Client: The target is a Crp/Fnr family transcriptional regulator from Cyanobacteriota.

Target sequence: MNYLVDFSTLKLKILAQLHDQQLLIVSQRRNGLILYKPYHAEFVGPGAAVGGLLDLDCQQVLPVGDLCLLSPKSLEERQRAYALRMQWIRLIREITSRQAPLQRAQKILEQFEGFNFKADTIDQLPDEAFALLVGVLPHTIREVRNSLMA

Starting minibinder: MEEIYERIRAYIEAEELILDLLFIEAESDIEALVERLHRLLKKYGSSPEIKRRILRRLRNVISRAISYFPDSDAAREFMDLLDEEEEEDGDS

Consultant: Every structure and binding effect discussed here is a computational prediction, not a measurement.

Client: The binder's I8 rests against the target's H40, and D20 grazes its M86 and R90. Does I8R/D20S improve on the starting design?

Consultant: No, predicted binding declines, and the variant has no reliable placement. Burying a charge at position 8 may be costly, though D20S could contribute.

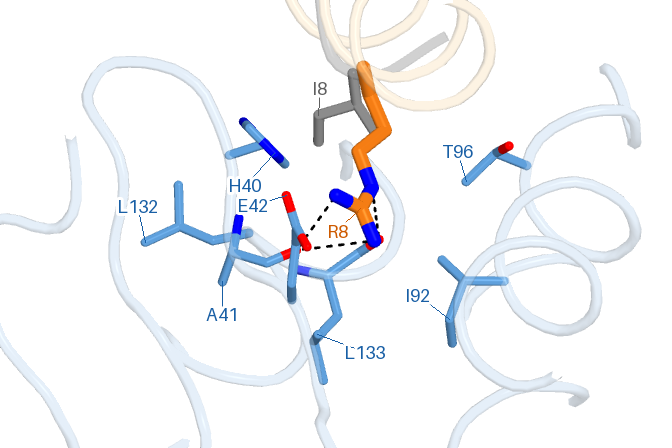
I8R near the target's H40, I92 and T96, with the old side chain gray, the new one orange and target residues blue. Each close-up shows one of several predicted models, with close polar atoms joined by dashes; a bond that most other predictions lack is treated as absent in the text.

Client: E16 forms a salt bridge with the target's R93, and L19 nestles among its L54, Y82, R85 and M86. How would you characterise E16T/L19Q?

Consultant: Very unfavourable: predicted binding suffers greatly, and the docking is uncertain. Removing the acid and putting a polar group in a greasy patch could both hurt.

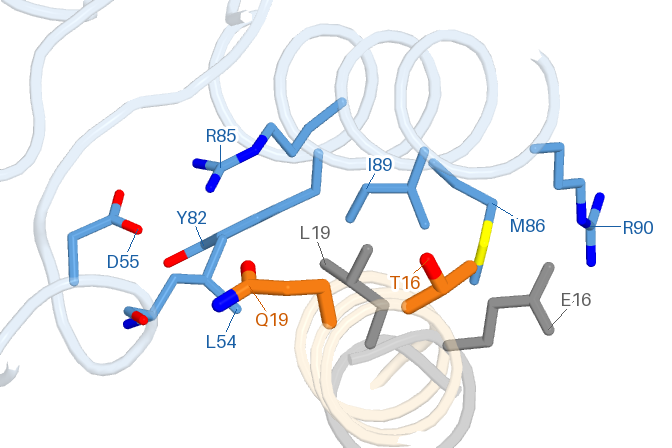
E16T/L19Q laid onto the earlier design's pose, near the target's L54, Y82, M86 and R90.

Client: R7 brushes the target's Y39, and R9 hydrogen-bonds to its T96 and R93 backbone. Does R7E/R9M improve binding?

Consultant: No, predicted binding is worse, with no trustworthy pose. Methionine cannot replace those hydrogen bonds, which may matter.

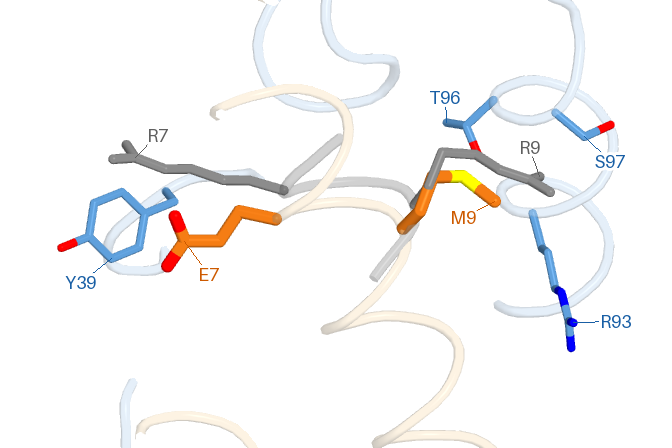
R7E/R9M near the target's Y39, R93 and T96.

Client: L19 lies against the target's L54, Y82, R85 and M86, and R53 hydrogen-bonds to its Y39. Does L19I/R53N retain, exceed or fall short of the starting design's binding?

Consultant: It is predicted to exceed it and becomes the best design so far. I19 touches the target's L54 and M86, N53 makes no lasting contact, and the binder's Y11 gains a hydrogen bond to the target's K37. Isoleucine preserves the hydrophobic character, but neither change can be credited alone.

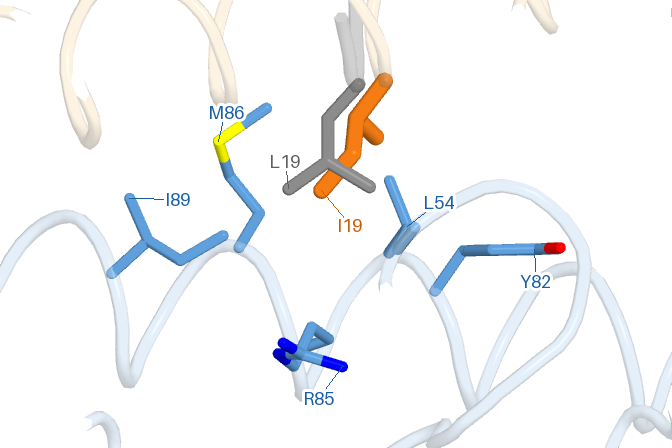
L19I near the target's L54, Y82 and M86.

Client: On that design, I8 touches the target's H40 and V134, and E49 hydrogen-bonds to its Y39. Would I8F/E49R make a stronger or weaker binder?

Consultant: Much weaker in the prediction, with no dependable binding mode. The ring may be too bulky, or losing E49's bond may matter.

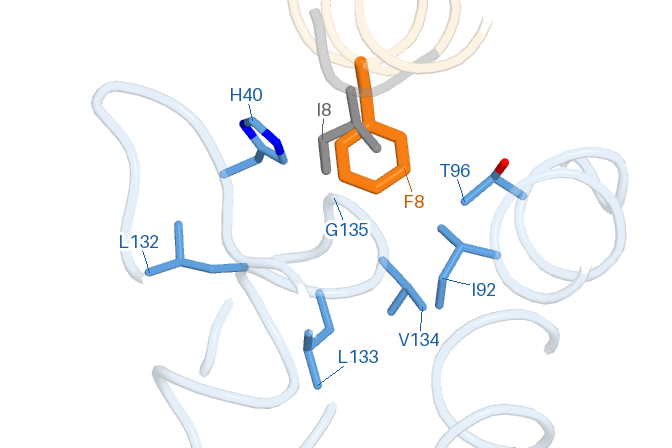
I8F near the target's H40, L133 and V134.

Client: Y5 contacts the target's T96 and R104, and F23 its Q79 and Y82. Compared with the best design so far, does Y5N/F23M improve binding?

Consultant: Yes, predicted binding improves, and both changes are carried forward. N5 keeps tyrosine's hydrogen bond to the target's T96 backbone and still meets R104. M23 adds a backbone hydrogen bond to Q79 and reaches A83. Neither site seems to need a ring, and flexible methionine may settle in more easily.

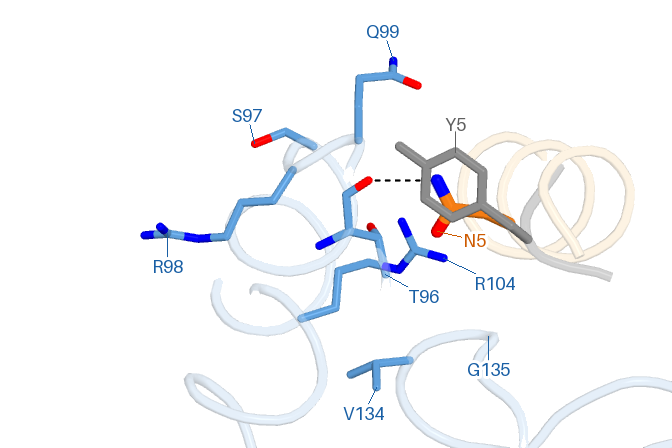
Y5N near the target's T96 and R104.

Client: I12 sits against the target's I89, I92 and R93, while R64 hydrogen-bonds to its Q21 and touches L53. What is the effect of I12L/R64H?

Consultant: Favourable: predicted binding improves, making this the best design so far. L12 keeps the same partners, and H64 retains the target's L53 but loses Q21. The contacts don't explain the gain, though leucine generally suits a helix better than isoleucine.

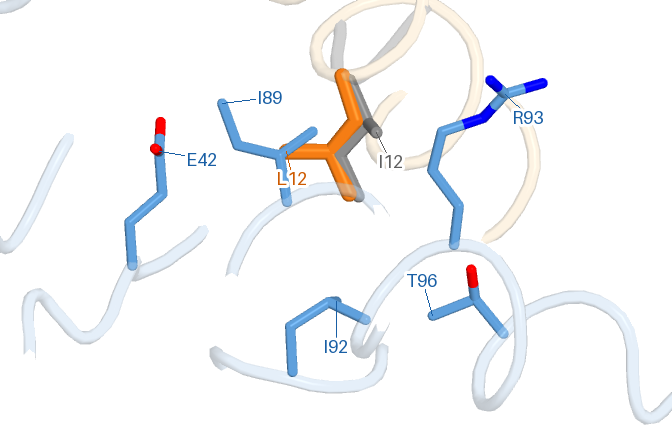
I12L near the target's I89, I92 and R93.

Client: E15 forms salt bridges with the target's K37 and R85, but lies near its acidic E42 and D55. H64 leans on its L53. Does E15L/H64N improve binding?

Consultant: No, predicted binding is far worse. L15 touches the target's L54 and I89, while N64 only skims L53. Leucine may fit poorly among so many charges, and weaker contact at 64 could add to the loss.

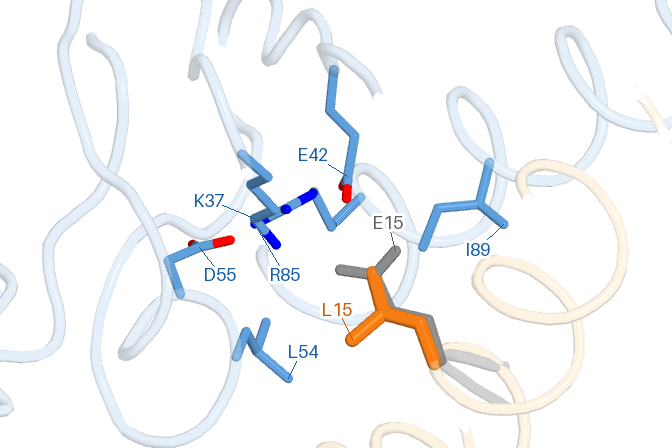
E15L near the target's K37, E42, D55 and R85.

Client: I8 touches the target's H40, as does Y11, which also hydrogen-bonds to its K37 and D57. Does I8V/Y11H retain, exceed or fall short of the best design so far?

Consultant: Its predicted binding falls short. V8 meets the target's H40 and G135, while H11 lies against Y39 and H40 without either hydrogen bond. Histidine may be too short to make them.

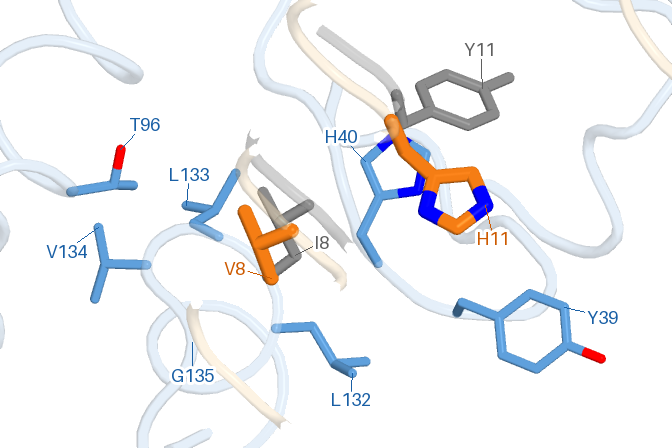
I8V/Y11H near the target's Y39, H40 and G135.

Client: Suppose Y11, with those bonds, changes alongside L33, which has no regular target contact. Is Y11H/L33R stronger or weaker?

Consultant: Weaker, as modelled. H11 keeps only the target's H40, and R33 stays off the interface. That again points to the lost tyrosine, although R33 could affect the binder's fold.

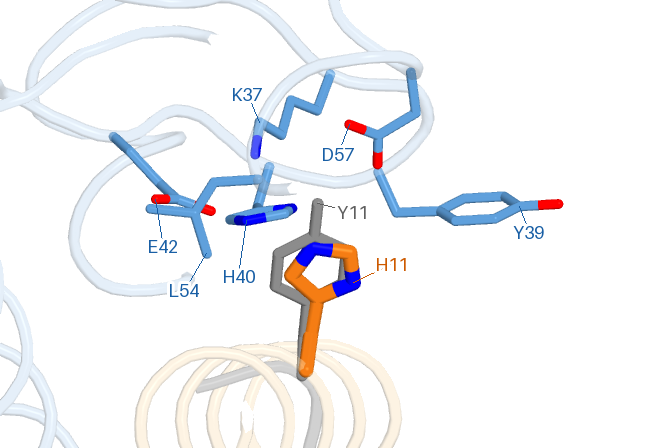
Y11H near the target's K37, H40 and D57.

Client: R7 touches the target's Y39, and L12 its I89, I92 and R93. Does R7L/L12S improve on the best design so far?

Consultant: No, predicted binding declines sharply. L7 loses its contact, and S12 hydrogen-bonds to the target's R93 but leaves I89 and I92. Those bonds probably cannot repay the lost hydrophobic packing.

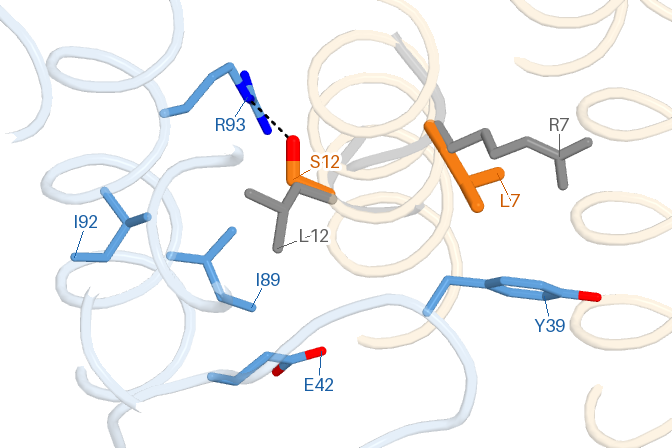
R7L/L12S near the target's Y39, I89, I92 and R93.

Client: Y11 links the target's K37 and D57, and V61 just reaches its L53. How would you characterise Y11M/V61L?

Consultant: Unfavourable: predicted binding suffers. L61 sits more firmly against the target's L53, but M11 meets Y39 and H40 without hydrogen bonds. As with histidine, the missing hydroxyl is a plausible cause.

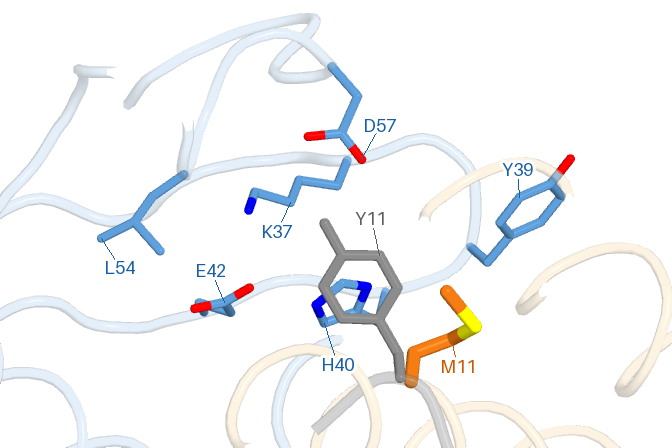
Y11M near the target's K37, Y39, H40 and D57.

Client: R9 hydrogen-bonds to the target's T96 and R93 backbone, and E15 pairs with its K37 and R85. Does R9N/E15Q improve binding?

Consultant: No, it is predicted to be roughly neutral and is not kept. N9 still hydrogen-bonds to the target's T96, and Q15 bonds to E42 and the L54 backbone. New bonds and relief from like charges may offset the lost salt bridges.

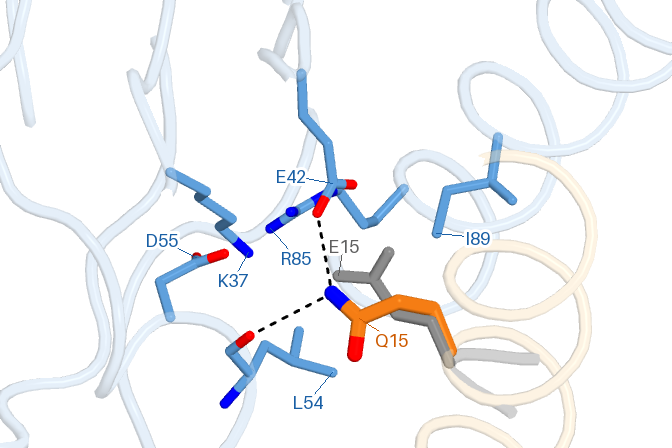
E15Q near the target's K37, E42, L54 and R85.

Client: E13 and E16 both form salt bridges with the target's R93, and E16 also with its R90. Does E13L/E16Q retain, exceed or fall short of the best design so far?

Consultant: It falls short in the prediction. L13 still touches the target's R93 and Q16 hydrogen-bonds to it, but the salt bridges vanish. These arginines appear to prefer acidic partners.

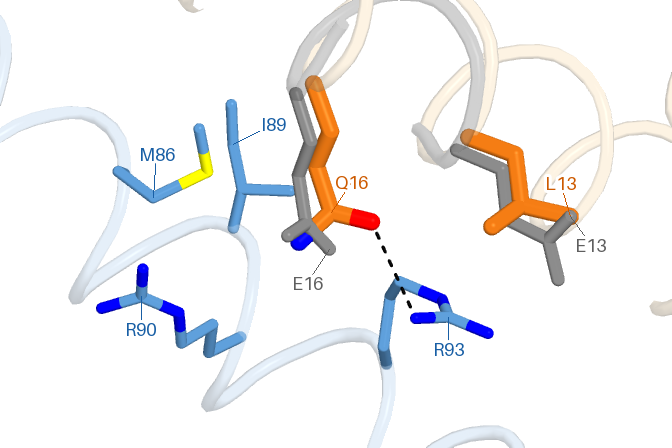
E13L/E16Q near the target's M86, R90 and R93.

Client: R9 bonds to the target's T96 and R93 backbone, and E25 hydrogen-bonds to its Q79. Would R9Q/E25L be stronger or weaker?

Consultant: Much weaker, by prediction. Q9 bonds to the target's T96 backbone, and L25 loses Q79. Since asparagine at 9 was tolerated alongside E15Q, suspicion falls on E25L, though Q9 also lacks the bond to T96's side chain that arginine and asparagine share.

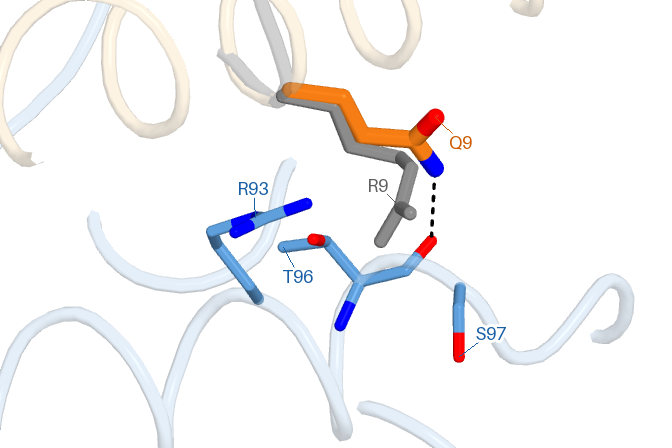
R9Q near the target's R93, T96 and S97.

Client: I18 grazes the target's L54, and I19 contacts its L54, Y82, R85 and M86. Does I18L/I19T improve on the best design so far?

Consultant: No, predicted binding declines. L18 remains marginal, while T19 keeps only the target's Y82 and M86. Threonine is probably too small and polar for this patch.

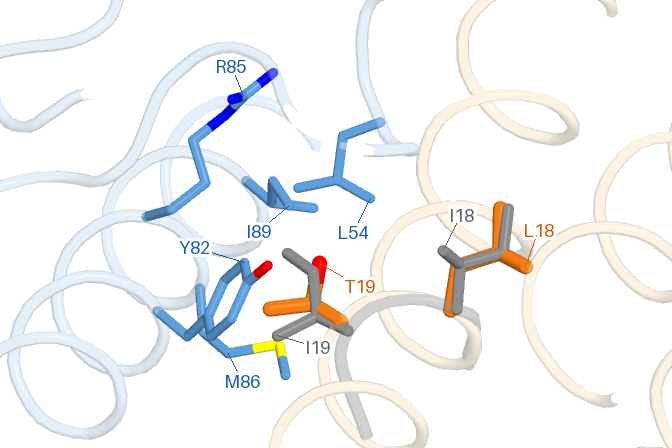
I18L/I19T near the target's L54, Y82, R85 and M86.

Client: L12 lies against the target's I89, I92 and R93, and E16 pairs with its R90 and R93. What is the effect of L12R/E16R?

Consultant: Strongly unfavourable: predicted binding suffers badly, and no convincing pose emerges. The new arginines would likely repel the target's own, and a hydrophobic anchor is lost.

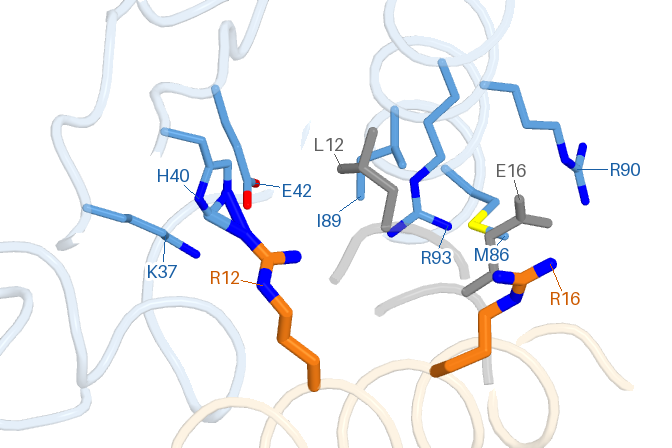
L12R/E16R near the target's I89, R90 and R93.

Client: Which design is best overall, and what does this target want?

Consultant: The design carrying Y5N/I12L/L19I/F23M/R53N/R64H has a confidently modelled interface and is predicted to bind far better than the start.

Final sequence: MEEINERIRAYLEAEELIIDLLMIEAESDIEALVERLHRLLKKYGSSPEIKRNILRRLRNVISHAISYFPDSDAAREFMDLLDEEEEEDGDS

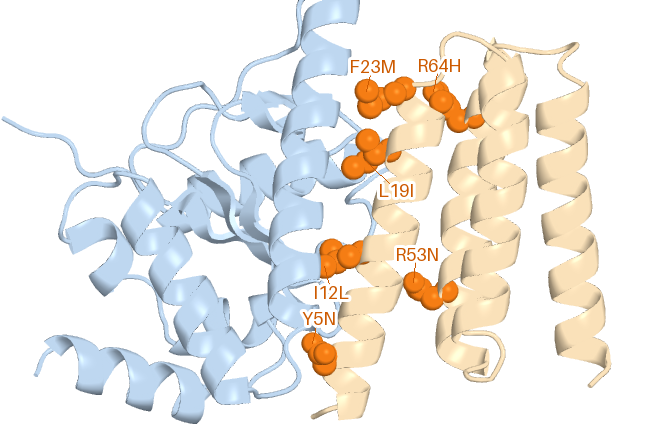
The final complex, with the target pale blue, the binder pale orange and side chains that differ from the start as orange spheres.

Consultant: The binder's first helix carries most of the interface. Changes came in pairs, so individual preferences are inferences. The predictions favor medium-sized hydrophobic side chains along it: isoleucine at 8 against the target's H40, leucine at 12 against I89 and I92, isoleucine at 19 against L54, Y82 and M86, and methionine at 23 against Q79 and Y82.

Around these, they favor tyrosine at 11 for the target's K37 and D57, acids at 13 and 16 for R93 and R90, and hydrogen-bonding side chains at 5 and 9 for T96. Position 15 seems to need a polar residue, glutamate or perhaps glutamine. The binder's E25, by the target's Q79, and H64, by its L53, look worth keeping.

The predictions argue against polar or charged residues at 12 and 19, arginine or a bulky ring at 8, leucine at 15, replacing Y11, and removing or reversing the negative charge that faces the target's R90 and R93.